The site on this target, a DNA-binding XRE family transcriptional regulator from Pectinatus, posed a problem of mixed chemistry. Nonpolar methionine, isoleucine and alanine side chains lay alongside a histidine and among long, flexible lysines and arginines. A binder had to cover the nonpolar surface while leaving the polar groups either paired or in water.

Target sequence: MLGSRLKKLRMQRKMSQQKLADIVGVNRTTIGKYELKNVRPAYEVLEKICRALHTTPEYLSGFDQIYPTREEEPRELISFIKEENYTLNGMEVTQKEKRRLSKIIEALYVDESEEESTKRKNK

Starting design, a 74-residue minibinder with three helices: SEEEEEERKLKRRIRRLERQIIYYYNKFPNYDEKAHEEAEKIIAKLVKAKSLEETEALLKKELKILKEAAKKQQ

A model of the two together, with the target as the first chain:
Amino acid sequence: MLGSRLKKLRMQRKMSQQKLADIVGVNRTTIGKYELKNVRPAYEVLEKICRALHTTPEYLSGFDQIYPTREEEPRELISFIKEENYTLNGMEVTQKEKRRLSKIIEALYVDESEEESTKRKNK
Amino acid sequence: SEEEEEERKLKRRIRRLERQIIYYYNKFPNYDEKAHEEAEKIIAKLVKAKSLEETEALLKKELKILKEAAKKQQ
Repeated sequence: MLGSRLKKLRMQRKMSQQKLADIVGVNRTTIGKYELKNVRPAYEVLEKICRALHTTPEYLSGFDQIYPTREEEPRELISFIKEENYTLNGMEVTQKEKRRLSKIIEALYVDESEEESTKRKNK
Repeated sequence: SEEEEEERKLKRRIRRLERQIIYYYNKFPNYDEKAHEEAEKIIAKLVKAKSLEETEALLKKELKILKEAAKKQQ
């Protein structure tokens, strides 16, 4: 349902109804109607809402669950590495290899993570 | 065409920036109010942006604000 997804995303962004209304150029009560009633925004307003909330018309409308577009949907990388079955050069990656890969990737992406590991070992 | 390929590359960079921004909002939901206000100012400009190049520039600014705010929470 568009209204519930709209409210969820708006609240996740800590954006008030008034602030979203100001940004997209409608009255606050109009945002309230979109969230609580079966009122669909005109496409131009919907596009602005999606830009403001960093989402898509498909996600807000629920089409991504009815007609999923699987490619390009981002997954948390460390979770993917640990939980999924995949191959490298035709060979399945073992759980031991998954753990090693996770550690390597964590070391590459966060200086704070690398710094924290070093501090713990030295202390 | 070259123009279509460059536009497609730009759209991919924009989408990547948006995913990173969403990650920071979800991971660090308690940003300080100053960072939140600055991000909202960028969002207001994003809605009015007339080009993909302007959109990318604004998203980079928003992401920088969120990254700096996240560092302060650690």

All structures were computer models, and effects on binding were predicted by evaluating the modelled interfaces, not measured.

In the starting model, binder helices 1 and 3 met at target His54. Helix 2 ran from target Lys14 across Met15, Ile23 and Ala52 to Arg51. Each design was made from the running best, initially the starting design, and compared with it.

## Design 1: Y23A

The substitution Y23A was made in helix 1, and predicted binding was essentially unchanged. Neither tyrosine nor alanine kept a stable contact with the target, which suggested that the ring contributed little in this pose. The substitution was not kept.

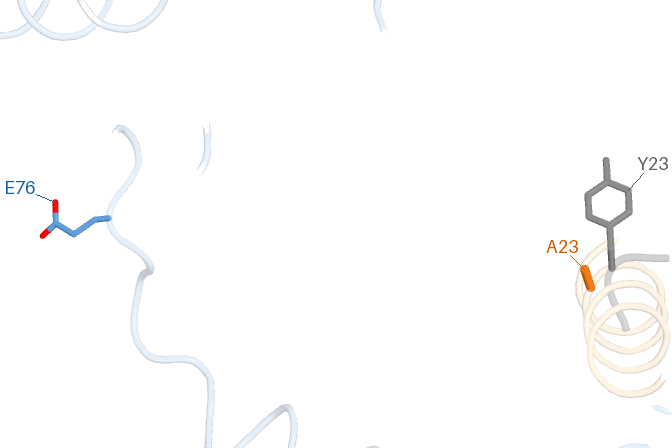
Y23A is shown with target Glu76, with the old side chain in gray, the new one in orange and the target in blue. Throughout, dashed lines are the polar contacts of just the one model drawn; the description keeps to bonds found in a majority of the models.

## Design 2: E18H and I21V

E18H and I21V, both in helix 1, rendered the binder far less sticky toward the target in the prediction. Binder Glu18 had only grazed target His54, whereas Ile21 had rested against it. The variant could not be placed reliably. Removing a methyl group at position 21 may have loosened the fit around the histidine, and losing the nearby acid may also have mattered, but the effects were not separated. Both were discarded.

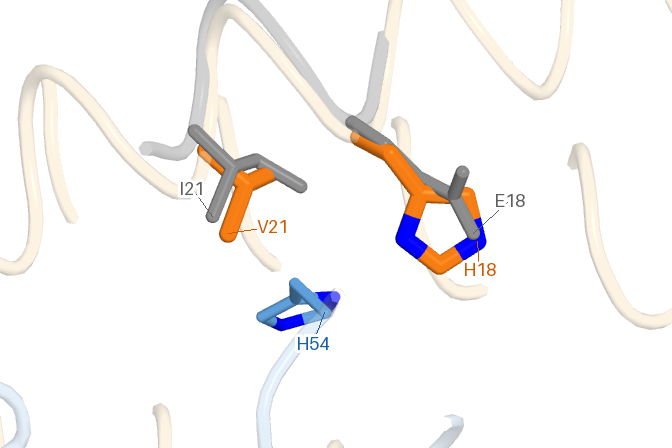
E18H and I21V are overlaid on the earlier pose, with target His54.

## Design 3: E62Q

After E62Q in helix 3, the binder was predicted to bind much more loosely. Binder Glu62 had lain against target His54 and hydrogen-bonded to it; with glutamine, no convincing complex emerged. Glutamine has nearly the same shape but no charge, so the result pointed to a need for the carboxylate, a stronger acceptor for a histidine NH. Glu62 was retained.

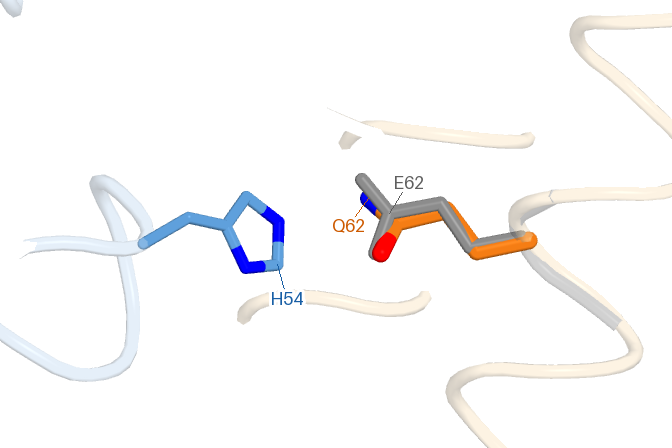
E62Q is overlaid on the earlier pose, with target His54.

## Design 4: I43R and Q74Y

I43R in helix 2 and Q74Y at the C terminus pushed predicted binding sharply downward. Binder Ile43 had covered target Met15, Ile23 and Ala52, while Gln74 had no persistent partner. The variant had no well-defined binding mode. Forcing a long, charged arginine onto that nonpolar patch was the likelier cause, although it was not tested alone. Neither substitution was kept.

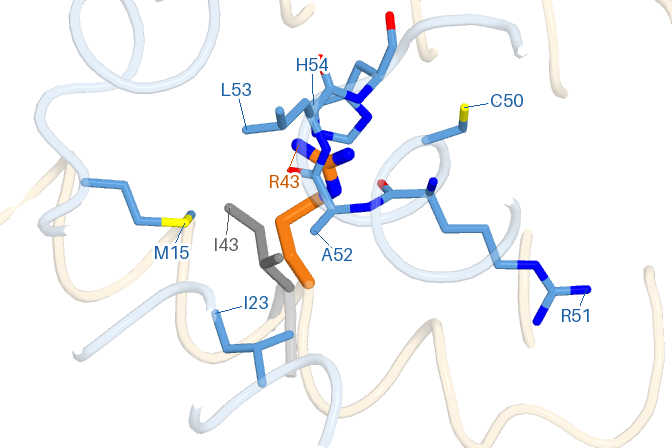
I43R is overlaid on the earlier pose, among target residues including Met15, Ile23, Ala52 and His54.

## Design 5: N26K and E40H

Predicted binding after N26K in helix 1 and E40H in helix 2 was improved. Binder Glu40 had leaned on target Lys19. His40 preserved that contact, reached Met15 and formed a hydrogen bond to the backbone of Arg13. An imidazole ring offers both a flat surface and polar nitrogens, which plausibly suited this boundary between nonpolar and charged groups. Binder position 26 stayed peripheral: asparagine had brushed target Gln12 and Arg13, and lysine brushed only Gln12.

The binder also shifted, bringing its Tyr23 against target Glu76 and its Glu37 into a salt bridge with target Lys19. The gain could not be assigned to one substitution, and both were carried forward in the new running best.

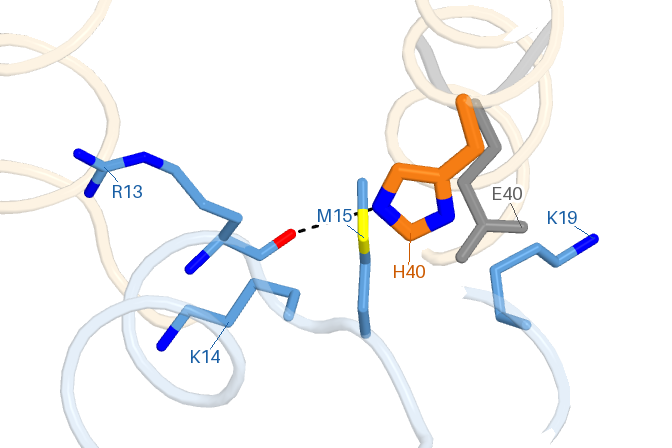
E40H is shown with target Arg13, Lys14, Met15 and Lys19.

## Design 6: A49K and E62W

Versus the running best, the design with A49K and E62W was predicted to bind far worse. Binder Ala49, in the loop after helix 2, had hydrogen-bonded through its backbone to target Arg51, and Glu62 had engaged target His54. No dependable pose was found. Tryptophan removed the carboxylate implicated by design 3, while lysine may have added repulsion near Arg51. Both were discarded.

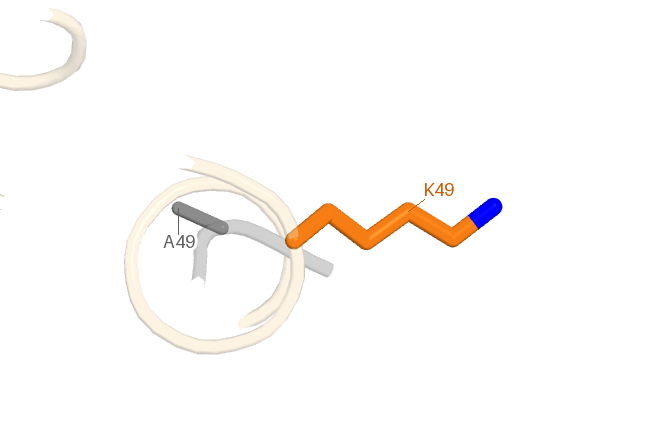
A49K is overlaid on the earlier pose, with no target residue near enough to be drawn.

## Design 7: A49W and E62Q

A49W in the loop was combined with E62Q in helix 3, and the outcome was a large decline in predicted binding. The variant's placement was too uncertain to show whether the hydrogen bonds to target Arg51 and His54 survived. Because E62Q alone had been very damaging in the starting design, it may have sufficed here, leaving the effect of Trp49 unknown. Design 5 remained the running best.

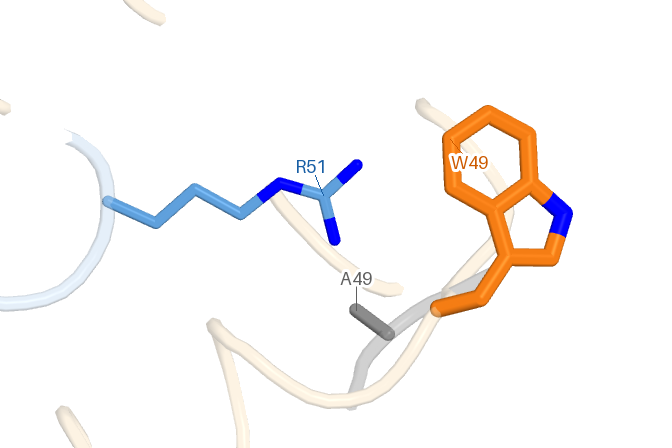
A49W is overlaid on the earlier pose, with target Arg51.

## Design 8: K27N

K27N in helix 1 made the binder adhere better to the target in the model. Neither lysine nor asparagine held a lasting target contact, and binder Tyr23 lost its contact with target Glu76, so the contacts did not explain the gain. Removing a positive charge might have eased the approach to a basic site, but this was conjecture. The design became the running best.

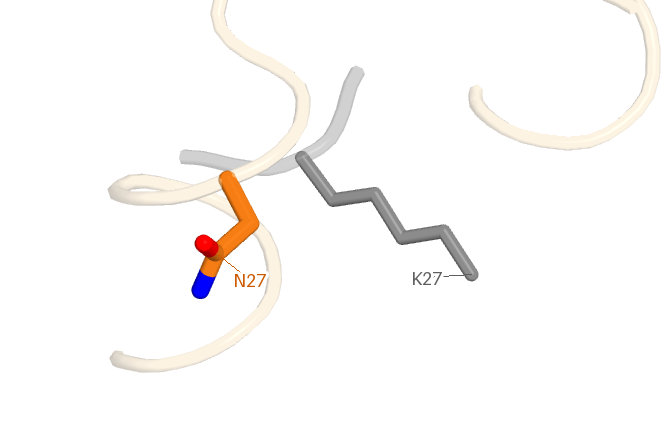
K27N is shown with no target residue within drawing distance.

## Design 9: I22T

After I22T in helix 1, much looser binding was predicted. Binder Ile22 had sat against target His54, and the threonine variant could not be positioned with confidence. Threonine keeps the branching of isoleucine but is smaller and carries a hydroxyl, so the histidine ring probably needed a fuller nonpolar surface. Ile22 was retained.

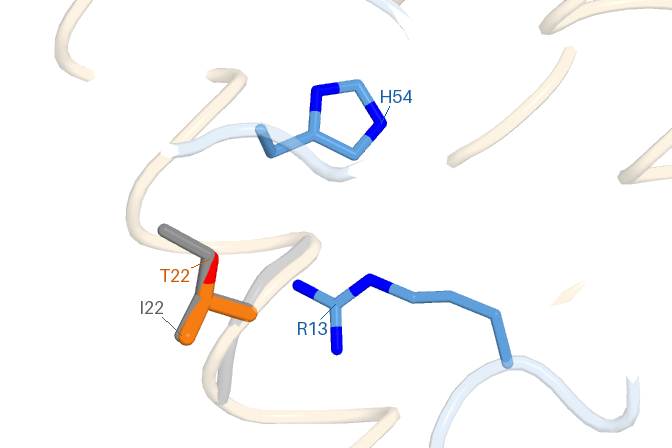
I22T is overlaid on the earlier pose, with target Arg13 and His54.

## Design 10: H40N

H40N in helix 2 moved predicted binding downward. Binder His40 had bonded to the backbone of target Arg13 and lain against Met15 and Lys19, whereas Asn40 only skimmed Arg13, Lys14, Met15 and Ile23. Asparagine appeared too small to combine hydrogen bonding with close packing here. Binder Glu62 also lost its packing against target His54, and new contacts from binder Tyr25 and Ile43 to target Gln12 and His54, respectively, did not compensate. His40 was retained.

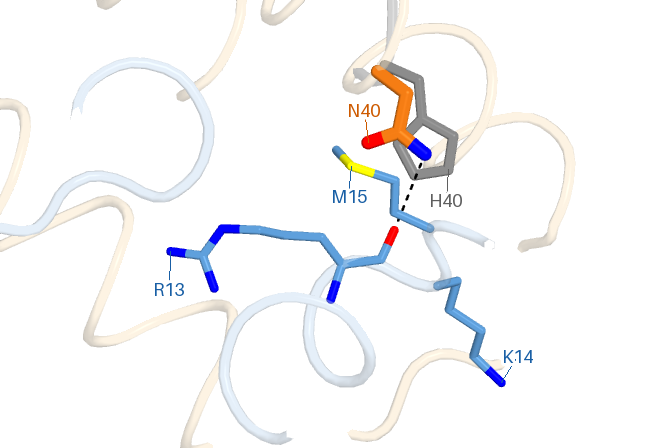
H40N is shown with target Arg13, Lys14 and Met15, with the old binder overlaid on the new pose.

## Design 11: V47D

Computed binding after V47D in helix 2 was greatly reduced. Binder Val47 had nestled among target Ile23, Lys48 and Ala52, with its backbone hydrogen-bonded to Arg51. The aspartate variant gave no reliable complex. Despite the basic neighbors, the cost of stripping water from a carboxylate on this nonpolar surface probably outweighed any attraction. The substitution was discarded.

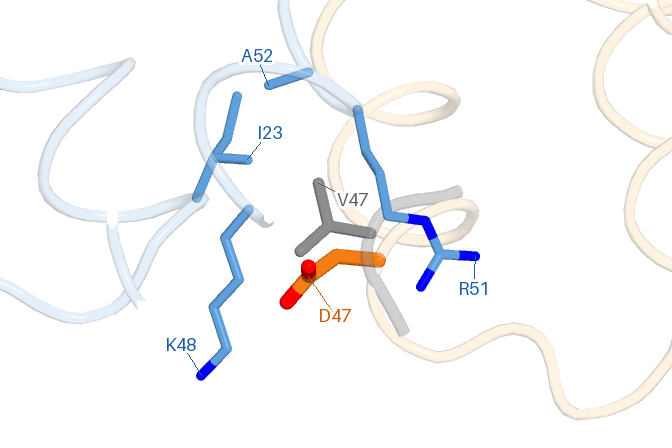
V47D is overlaid on the earlier pose, with target Ile23, Lys48, Arg51 and Ala52.

## Design 12: Y31G and L46N

Compared with the running best, the design with Y31G and L46N was expected to bind far worse. Binder Tyr31, in the loop after helix 1, had lightly touched target Arg13 and Lys14, and the backbone of Leu46 in helix 2 had bonded to target Arg51. The variant adopted a different pose in which neither new residue steadily engaged the target. Glycine may have slackened the loop, or asparagine weakened the helix. Neither was kept.

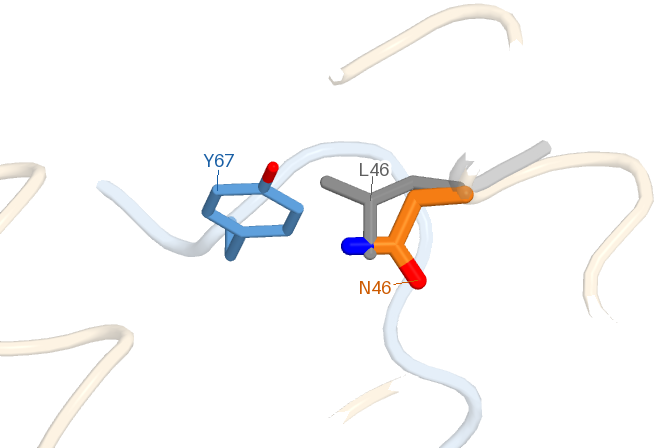
L46N is shown with target Tyr67, with the old binder overlaid on the new pose.

## Design 13: K26E and A44S

K26E was introduced in helix 1 and A44S in helix 2, and predicted binding declined steeply. Binder Lys26 and Ala44 had made only glancing contact with target Gln12 and Ile23, respectively. The variant sat differently, with Glu26 grazing target Val39 and Ser44 against target Pro57. A hydroxyl beside the nonpolar patch or the charge reversal could have disfavored the earlier pose, but such light contacts did not readily explain so large a loss. Both were discarded.

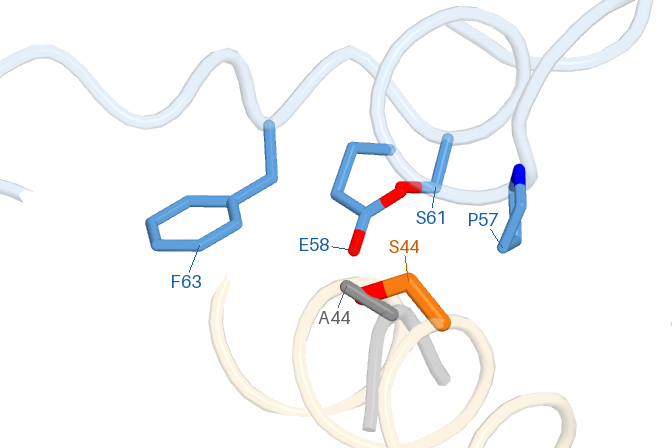
A44S is shown with target Pro57, Glu58, Ser61 and Phe63, with the old binder overlaid on the new pose.

## Design 14: V47M

V47M in helix 2 left the binder with a far weaker predicted hold on the target. Valine had fitted against target Ile23, Lys48 and Ala52, but methionine yielded no trustworthy arrangement. Together with V47D, this suggested that the position needed a compact, branched shape as well as nonpolar character. Val47 was retained.

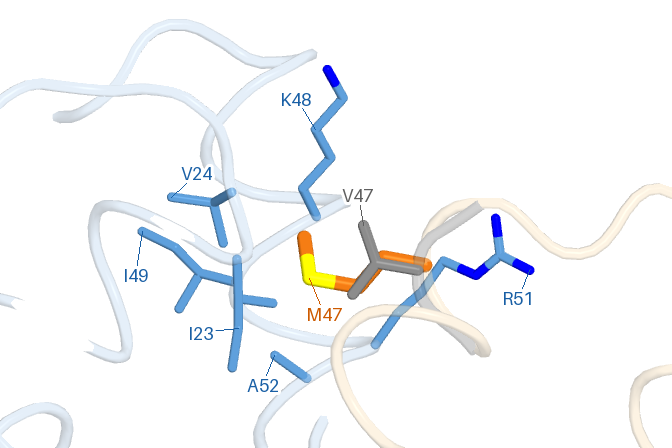
V47M is overlaid on the earlier pose, among target residues including Ile23, Lys48, Arg51 and Ala52.

## Design 15: L46W and L59H

After L46W in helix 2 and L59H in helix 3, the binder was predicted to bind about as before. Binder Trp46 kept the backbone hydrogen bond to target Arg51, lay against that residue and added a bond to its backbone. His59 lost the faint contact that Leu59 had made with target His54. Binder Tyr25 and Ile43 gained packing against His54, while Glu62 lost it. These gains and losses may have cancelled, and design 8 remained the running best.

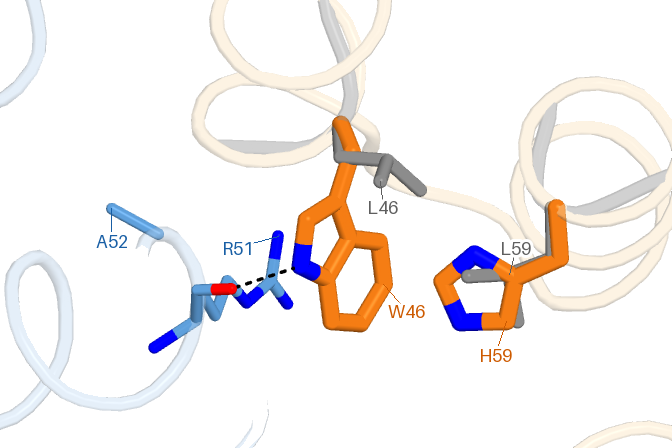
L46W and L59H are shown with target Arg51 and Ala52, with the old binder overlaid on the new pose.

## Design 16: H36Y and K61E

H36Y in helix 2 and K61E in helix 3 pushed predicted binding upward. Binder His36 had rested on target Lys14, whereas Tyr36 spanned both Arg13 and Lys14, whose long side chains can lie along an aromatic face. The pose shifted, and binder Ile43 reached target His54. Position 61 had no stable contact before or after, although its new negative charge may have complemented the basic site. The contributions were not isolated, and both substitutions were kept.

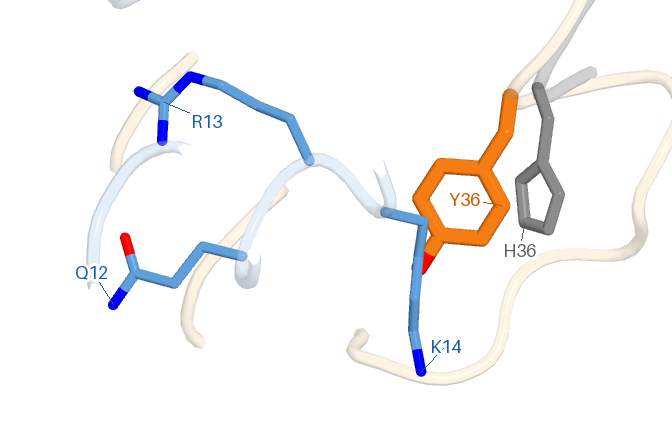
H36Y is shown with target Gln12, Arg13 and Lys14, with the old binder overlaid on the new pose.

## Final design and preferences of the site

Design 16 was the best overall, carrying N26K, K27N, H36Y, E40H and K61E. Its interface was modelled with confidence, and its predicted binding was far better than that of the starting design.

Final sequence: SEEEEEERKLKRRIRRLERQIIYYYKNFPNYDEKAYEEAHKIIAKLVKAKSLEETEALLKEELKILKEAAKKQQ

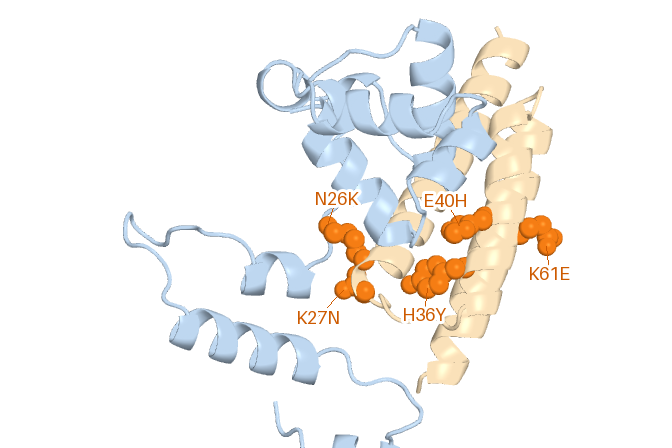
The final complex is shown with the target in pale blue, the binder in pale orange and side chains differing from the start as orange spheres.

The predictions favored branched nonpolar residues, binder Ile43 and Val47, over the patch formed by target Met15, Ile23 and Ala52, with the backbone at binder positions 47 and 49 bonding to target Arg51. Around target His54, they favored nonpolar cover from binder Ile21, Ile22 and Tyr25, together with the carboxylate of Glu62. Along target Arg13 to Met15, the best design presented rings, Tyr36 for packing and His40 for packing and hydrogen bonding. Two of the improvements also removed a noncontacting lysine, although another added a peripheral one, so no simple rule about net charge followed.

The clearest changes to avoid, each predicted to weaken binding on its own, were neutralizing Glu62, placing a smaller polar residue at position 22, shortening His40, and putting a charged or longer side chain at position 47. A charge at position 43 also looked unfavorable, although it was tested only in combination.